Biochemist: The target is a bacterial toxin, or possibly one domain of it: MASYKLSSAAESDLKRIWFRGLDEFGETQADAYYYRFIERFEQLAEQPYIAPAVDDIRQGYRRAVCGVDNIYYRIHGDSIKIMRVLGRQDAQLNL

The starting nanobody, numbered sequentially along its chain, is: QVQLVESGGGLVQAGGSLRLSCAASRSVPGIYAMGWYRQAPGKQRELVADITRRGRTNYADSVKGRFTIARDNAKNTAYLQMNSLKPEDTAVYYCNAKIATASGEELWGQGTQVTVSS

Backbone model:
Amino acid sequence: MASYKLSSAAESDLKRIWFRGLDEFGETQADAYYYRFIERFEQLAEQPYIAPAVDDIRQGYRRAVCGVDNIYYRIHGDSIKIMRVLGRQDAQLNL
Amino acid sequence: QVQLVESGGGLVQAGGSLRLSCAASRSVPGIYAMGWYRQAPGKQRELVADITRRGRTNYADSVKGRFTIARDNAKNTAYLQMNSLKPEDTAVYYCNAKIATASGEELWGQGTQVTVSS
């Protein structure tokens, strides 16, 4: 089974996104959005090169879209590591 | 606070069937895989089957073709249909859920006994 791991920063990003969704839309919607990321990570682990490289933003990173956020990840051998999950403005400030 | 609760174990004659269920006691964000492990007396715990949110499955060779795993993502529930049971399937069956965290957190059920008599 193709695999992925989360960095501590990416885990924190997901928690922040979940809590924001909870406050704005409620638990059902926050959970649904969170699970979109889980399914997207699985897809990226299976096809690591499907998303474009963004070396001009950060060397070795690739960027995939999920909803209104971007997933930044690196490829490590036969697996991937999810480095950050950021909205457009957050990427400009946090990468 | 979150518990995995197994049900459906018991005693059955060889050739029979059982259906195991496992449910999380409450919503847990980030469960990416659920599965079943088993442990017979004096043996190491072994994977029986697992399934991802997108429905990809993996089976131990010893159960392939006889066992079927499924999940209901809305209920965070996994099911193991066990057909053509053999005495060597006798074990405690443990539900497992894998959480998408940096540390690789997992949840385990308390286990349910399956006994297959000859």
């Amino acid at each position: 089974m193709a695999s992925y791991k989360l960095s501590s920063a990416a885990e924190s990003d997901l928690k922040r996104i979940w809590f924001r969704g909870l406050d704005e839309f409620g638990e059902t919607q926050a959970d649904a959005y969170y699970y979109r990321f889980i399914e997207r990570f699985e897809q990226l682990a299976e096809q690591p090169y499907i998303a474009p490289a963004v070396d001009d933003i950060r060397q070795g990173y690739r960027r995939a879209v999920c909803g209104v956020d971007n997933i930044y990840y690196r490829i490590h051998g036969d697996s991937i590591k999810i480095m950050r999950v950021l909205g457009r403005q957050d990427a400009q400030l946090n990468l | 606070q979150v518990q995995l609760v197994e049900s459906g174990g018991g005693l059955v004659q060889a050739g029979g069937s059982l259906r195991l269920s496992c449910a999380a006691s409450r919503s847990v964000p980030g469960i990416y895989a659920m599965g079943w492990y088993r442990q017979a007396p004096g043996k190491q715990r072994e994977l029986v089957a697992d399934i991802t949110r997108r429905g990809r499955t993996n089976y131990a060779d010893s159960v392939k073709g006889r066992f079927t795993i499924a999940r209901d993502n809305a209920k965070n529930t996994a099911y193991l249909q066990m057909n053509s049971l053999k005495p060597e399937d006798t074990a405690v069956y443990y539900c497992n859920a894998k959480i998408a965290t940096a540390s690789g957190e997992e949840l385990w059920g308390q286990g349910t006994q399956v006994t297959v008599s000859s």

Structural biologist: All structures and binding effects here are computed predictions, not experimental measurements.

Biochemist: The first candidate combines I31L in CDR1 with R54T in CDR2. How does it fare?

Structural biologist: The pair is expected to hurt. In the parent sequence, I31 only grazes the toxin's Y35 and I38, while R54 lies against its E39, E42 and Q43 and forms a salt bridge with E46. The candidate has no reliable predicted placement. Losing a positive charge beside those glutamates is a plausible cause, but I31L could contribute too.

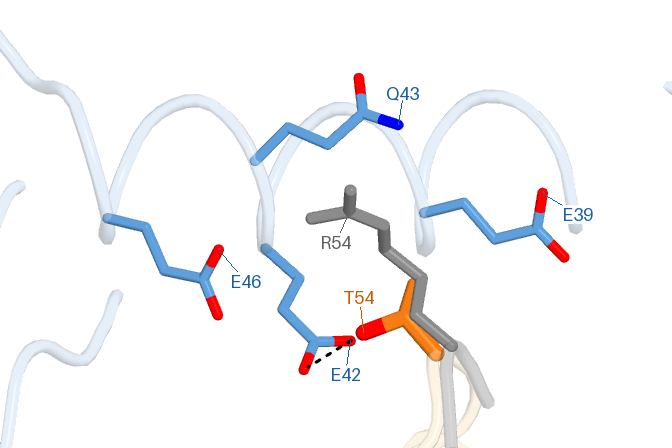
R54T beside toxin E39, E42, Q43 and E46, with the old side chain gray, the new one orange and the toxin's residues blue. In every panel, a dashed line is a polar contact in that particular model; the discussion ignores those that don't recur across predictions.

Biochemist: What about R53Y, also in CDR2?

Structural biologist: Computed binding goes up. Arginine rests against the toxin's Y35 and E39, forming a salt bridge with the latter. Tyrosine gives up that bridge but touches both residues and adds I38, so a broad ring seems to suit this partly hydrophobic helix face. Toxin Y35 also gains hydrogen bonds from the nanobody's N76 and the backbones of G30 and I31. This becomes the parent sequence.

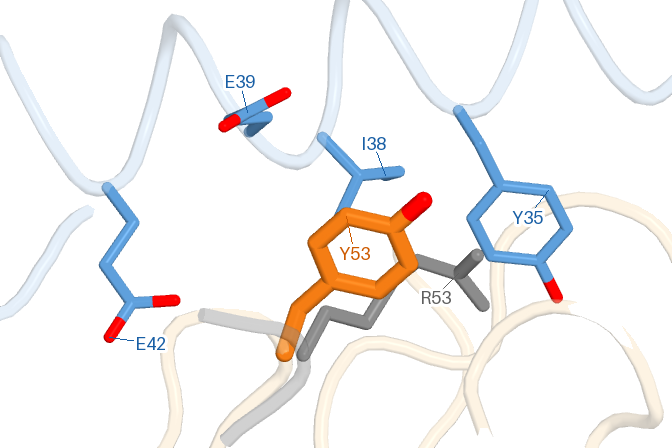
R53Y with toxin Y35, I38, E39 and E42.

Biochemist: And A100V, in CDR3?

Structural biologist: It is predicted to be strongly deleterious. Alanine makes only glancing contact with the toxin's Y4, L6, Y34 and I38. That hydrophobic neighborhood might seem to invite valine, yet the model cannot place the candidate with confidence. There may be too little room for a branched side chain.

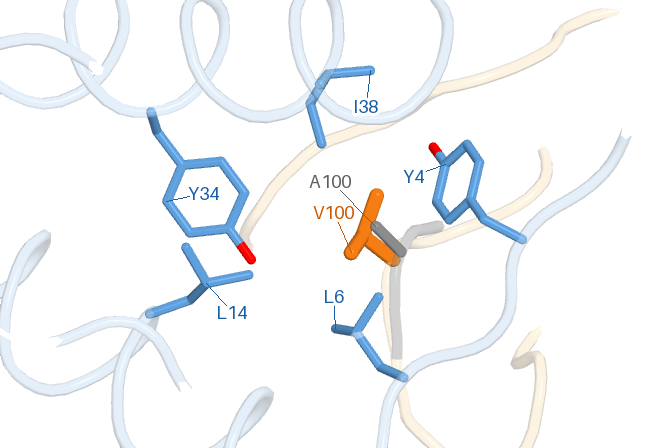
A100V among toxin Y4, L6, L14, Y34 and I38.

Biochemist: What does A102G do in the same loop?

Structural biologist: Computed binding drops sharply. The backbone of A102 hydrogen-bonds to toxin E11, and with glycine no dependable arrangement emerges. Glycine could make the same bond, so perhaps the methyl group helps the fit or limits the loop's flexibility.

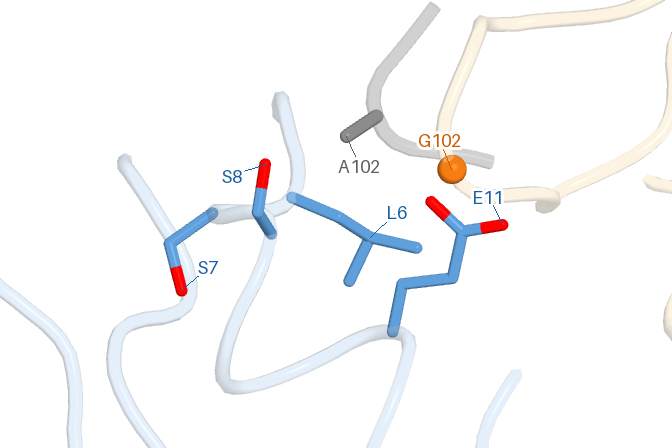
A102G laid onto the parent's pose, near toxin L6, S7, S8 and E11.

Biochemist: Suppose S27D in CDR1 comes together with A102T.

Structural biologist: That is expected to hurt badly. The parent's S27 hydrogen-bonds to toxin D31, and A102 holds toxin E11 through its backbone; the candidate's position is uncertain. Aspartate brings negative charge toward an acidic residue, and threonine adds a branch in CDR3. Either could be responsible.

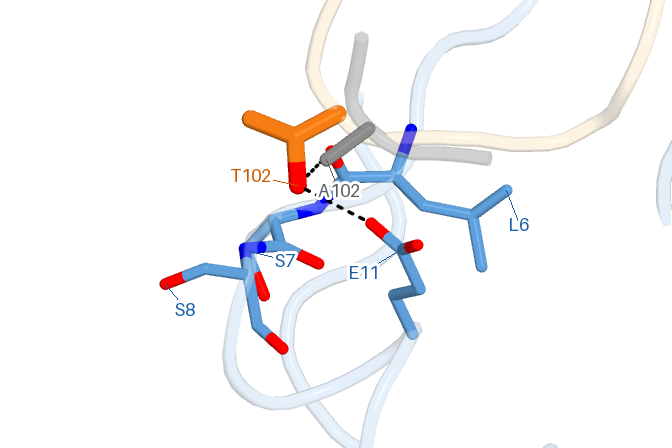
A102T with toxin L6, S7, S8 and E11.

Biochemist: How about V28L with A102V?

Structural biologist: Again, the predicted loss is large. Both original residues bond through their backbones, V28 to toxin Y35 and A102 to toxin E11, and the new complex cannot be modelled reliably. Larger side chains might displace those backbones. Every replacement of A102 has fared poorly, though only glycine appears on its own.

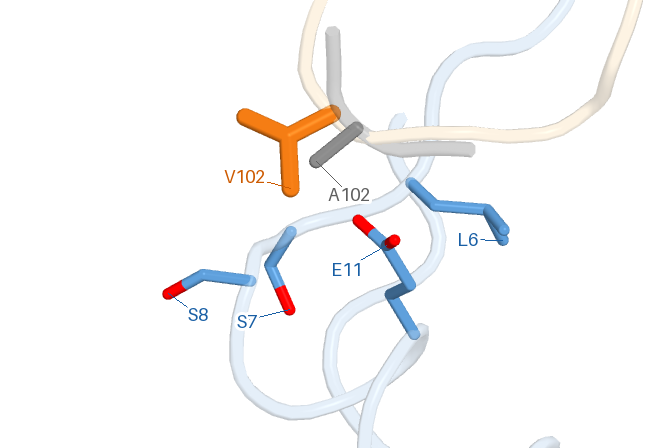
A102V with toxin L6, S7, S8 and E11.

Biochemist: Back in CDR1, what comes of P29M?

Structural biologist: It is predicted to be neutral. Proline sits against the toxin's W18 and Y34, whereas methionine keeps only Y34. Nanobody A102 gains contact with toxin S8, and S27 loses its hydrogen bond to toxin D31. These changes may roughly cancel, and the parent sequence stays.

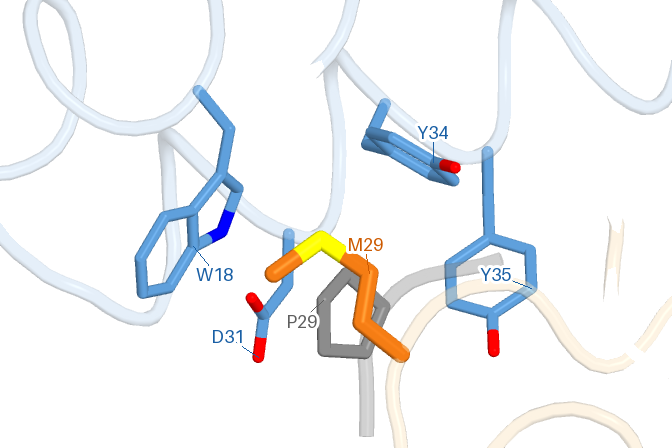
P29M near toxin W18, D31, Y34 and Y35.

Biochemist: What happens with Y53D?

Structural biologist: Computed binding falls steeply. Tyrosine covers the toxin's Y35, I38 and E39, while the aspartate candidate finds no convincing placement. A short, negative side chain probably loses that coverage and repels the nearby glutamates as well.

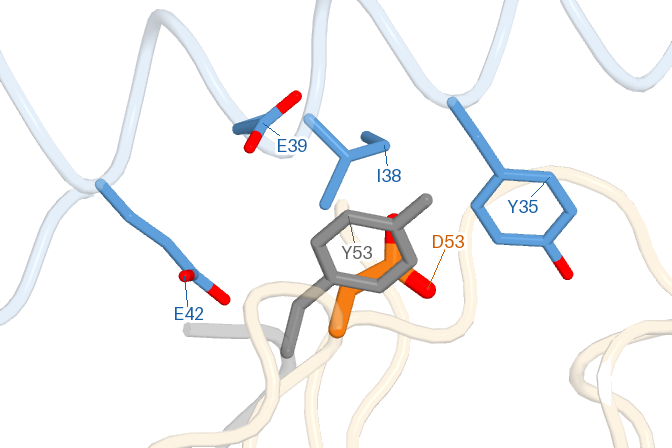
Y53D with toxin Y35, I38, E39 and E42.

Biochemist: And S27D by itself?

Structural biologist: It is expected to hurt. Serine's hydrogen bond to toxin D31 gives way to an aspartate close to toxin E27, which suggests repulsion between like charges. The loss is milder than with A102T included, so that threonine probably does additional harm.

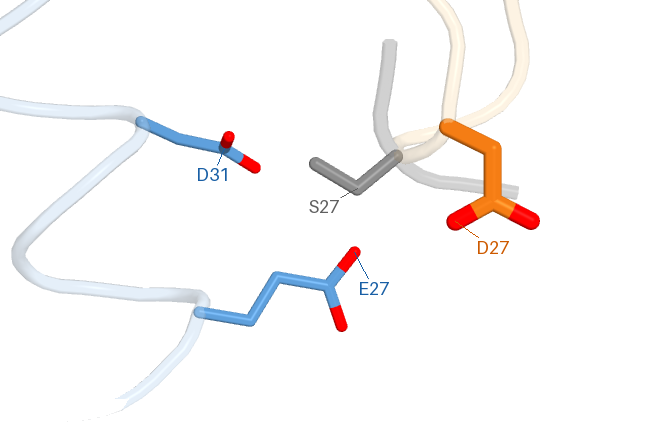
S27D near toxin E27 and D31.

Biochemist: The next candidate has G30M and R54E.

Structural biologist: Together they are predicted to be highly deleterious. In the parent, the backbone of G30 bonds to toxin Y35. R54 has its salt bridge to toxin E46, plus a backbone hydrogen bond to E42. The candidate's contacts are too uncertain to read. Reversing the charge beside a row of glutamates looks unfavorable, but the methionine may matter just as much.

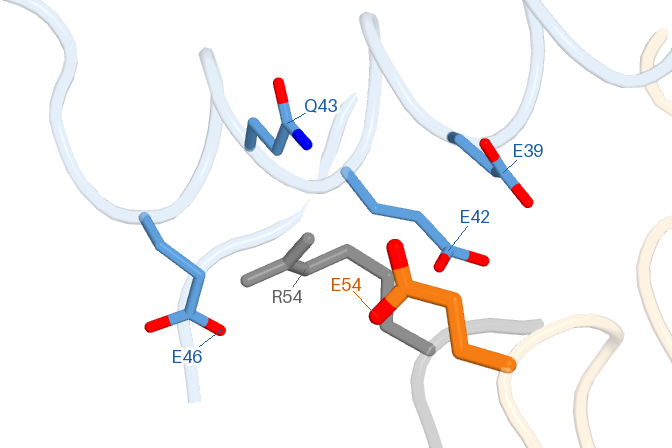
R54E facing toxin E39, E42, Q43 and E46.

Biochemist: What does G30W do alone?

Structural biologist: Computed binding goes down a long way. Glycine brings the loop's backbone within hydrogen-bonding reach of toxin Y35, and with tryptophan the model settles on no trustworthy complex. The large ring may obstruct that approach, or the loop may need a conformation that glycine adopts most easily.

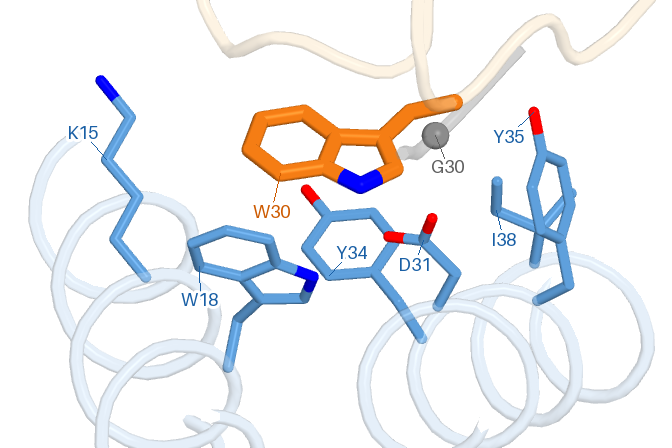
G30W among toxin K15, W18, D31, Y34, Y35 and I38.

Biochemist: How does P29F fare together with Y53R?

Structural biologist: The combination is expected to make little difference. Phenylalanine keeps proline's contacts with toxin W18 and Y34 and adds D31 and Y35. Arginine regains the salt bridge to toxin E39 but lets go of I38. The nanobody also loses hydrogen bonds from S27 to toxin D31, and from the V28 and I31 backbones to toxin Y35. Since Y53R undoes an earlier gain, phenylalanine may be compensating. Neither mutation is kept.

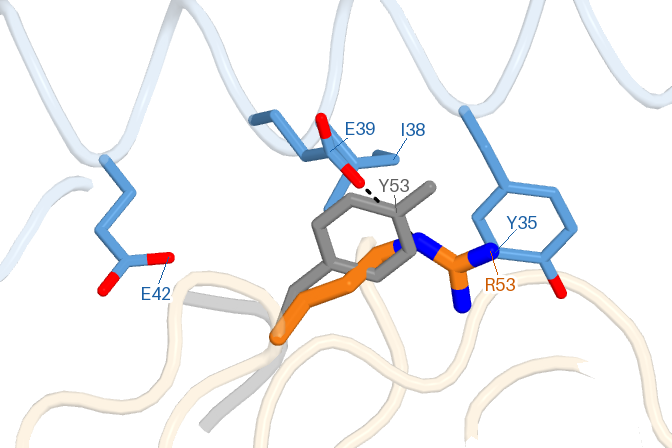
Y53R with toxin Y35, I38, E39 and E42.

Biochemist: What about T52Y, in CDR2?

Structural biologist: It is predicted to hurt severely. Threonine nestles against toxin E42 and hydrogen-bonds to it, whereas the tyrosine candidate cannot be positioned reliably. Tyrosine also has a hydroxyl, but carries it much farther out, on a ring that may not fit here.

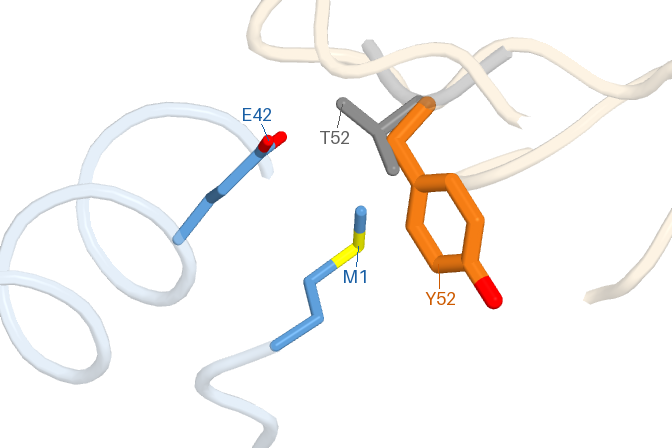
T52Y laid onto the parent's pose, beside toxin M1 and E42.

Biochemist: And P29L with T52S?

Structural biologist: This pair is predicted to be beneficial. Leucine extends proline's reach from toxin W18 and Y34 to D31 and Y35, as phenylalanine does. Serine preserves the hydrogen bond to toxin E42 and touches M1. The nanobody's S27 and N76 lose their hydrogen bonds to toxin D31 and Y35, respectively, so those seem dispensable. Fuller coverage of the aromatic patch could explain the gain, though neither mutation can be credited alone. Both enter the parent sequence.

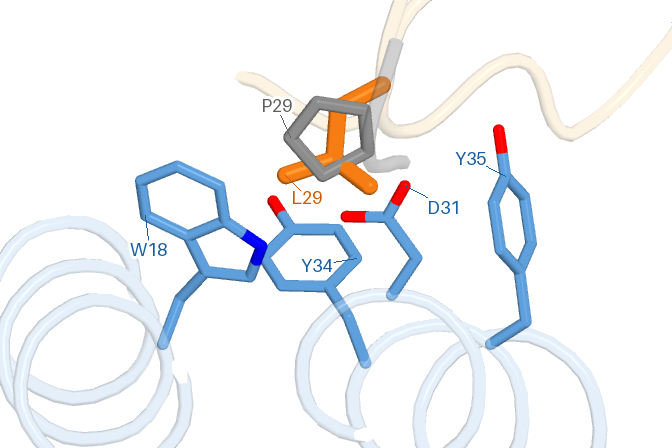
P29L with toxin W18, D31, Y34 and Y35.

Biochemist: On that parent, what is the effect of G30S?

Structural biologist: Computed binding drops heavily. The parent has glycine's backbone bond to toxin Y35, but the serine candidate has no well-defined placement. Serine is small, so this points to a need for either glycine's backbone freedom or a very close approach.

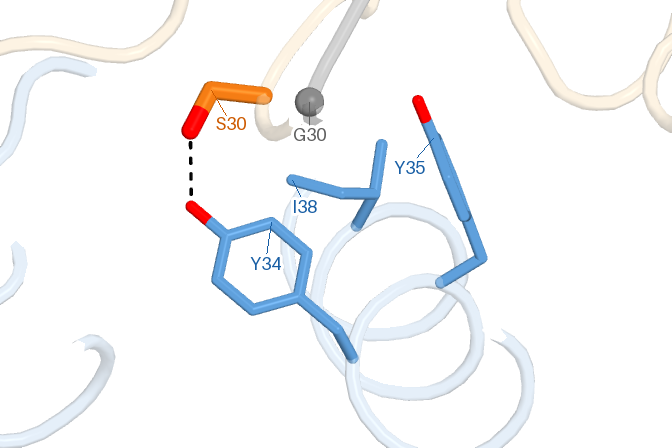
G30S near toxin Y34, Y35 and I38.

Biochemist: And G30F?

Structural biologist: It too is expected to hurt greatly. Phenylalanine retains the backbone bond to toxin Y35 and adds contact with W18 and Y34. However, nanobody L29 loses touch with toxin D31 and Y35, and S52 with toxin M1. The ring seems to win its contacts at the expense of the surrounding fit.

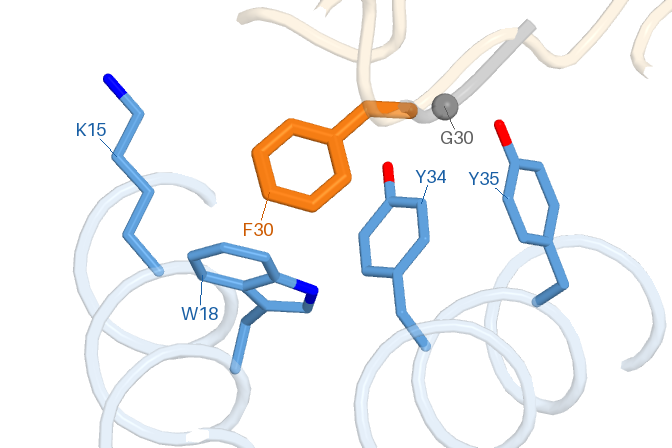
G30F with toxin K15, W18, Y34 and Y35.

Biochemist: What if G30R is paired with Y53S?

Structural biologist: The prediction is strongly deleterious. Both original residues engage toxin Y35, and Y53 also meets I38 and E39 while its backbone bonds to E42. No credible complex emerges for the candidate. Losing either the glycine or the broad ring could account for that.

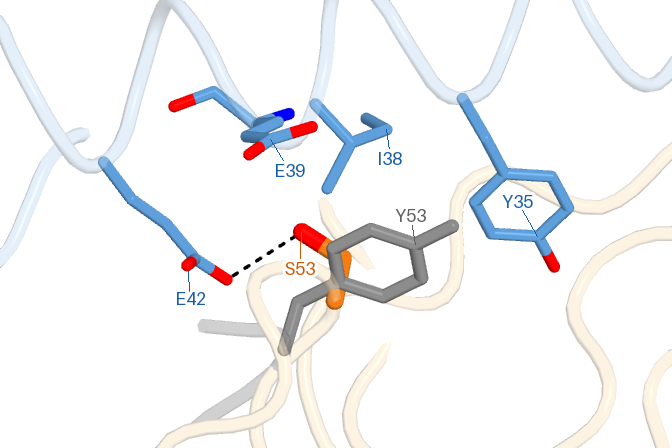
Y53S with toxin Y35, I38, E39 and E42.

Biochemist: What does Y32K do, in CDR1?

Structural biologist: It is expected to help. Tyrosine simply leans on Y4, in a strand of the toxin. Lysine keeps that contact and adds a hydrogen bond to the Y4 backbone, although nanobody V28 loses its backbone bond to toxin Y35. A flexible chain ending in a hydrogen-bond donor plausibly suits an exposed strand edge. The mutation joins the parent sequence.

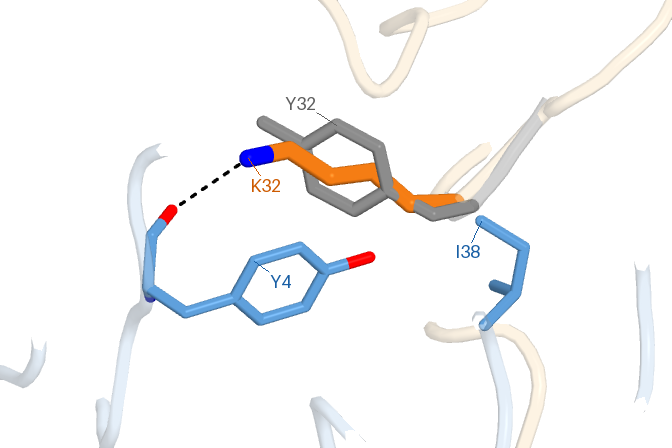
Y32K beside toxin Y4 and I38.

Biochemist: And Y53M?

Structural biologist: Computed binding goes down. Methionine preserves the contacts with toxin Y35 and I38 and the backbone bond to E42, but no longer meets E39. Hydrophobicity alone apparently does not replace tyrosine's breadth, so Y53 stays.

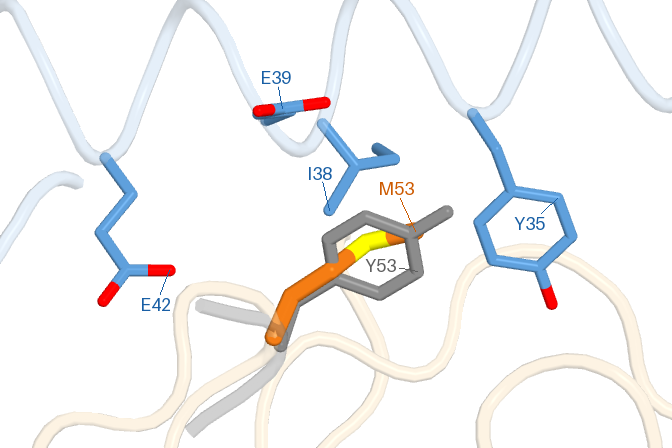
Y53M with toxin Y35, I38, E39 and E42.

Biochemist: Which design comes out best overall?

Structural biologist: The one carrying P29L, Y32K, T52S and R53Y. Its interface is modelled with confidence, and its predicted binding is far better than the starting nanobody's. Its sequence is: QVQLVESGGGLVQAGGSLRLSCAASRSVLGIKAMGWYRQAPGKQRELVADISYRGRTNYADSVKGRFTIARDNAKNTAYLQMNSLKPEDTAVYYCNAKIATASGEELWGQGTQVTVSS

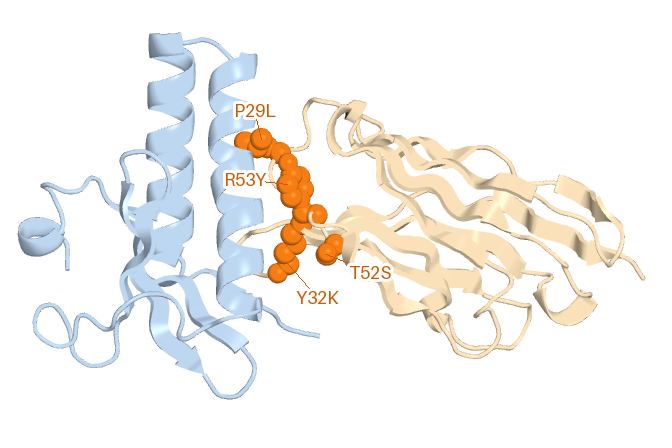
The whole final complex, with the toxin pale blue, the nanobody pale orange and side chains that differ from the start as orange spheres.

Biochemist: So what does this toxin want from a binder?

Structural biologist: In CDR1, the predictions favor a hydrophobic residue such as leucine at 29, covering toxin W18, Y34 and Y35. They favor glycine at 30, whose backbone joins that of I31 in bonding to toxin Y35, and lysine at 32 to reach the backbone of toxin Y4.

In CDR2, they favor a small hydroxyl side chain at 52 for toxin E42, and tyrosine at 53 across toxin Y35, I38 and E39. Arginines at 54 and 56 pair with toxin E46, though neither is varied alone. In CDR3, alanine is preferred at 100 and 102, with T101 and A102 meeting toxin E11.

They disfavor replacing G30, adding bulk at 52 or 100, and moving away from alanine at 102. They also weigh against negative charge near the toxin's acidic residues, at nanobody positions 27, 53 and probably 54.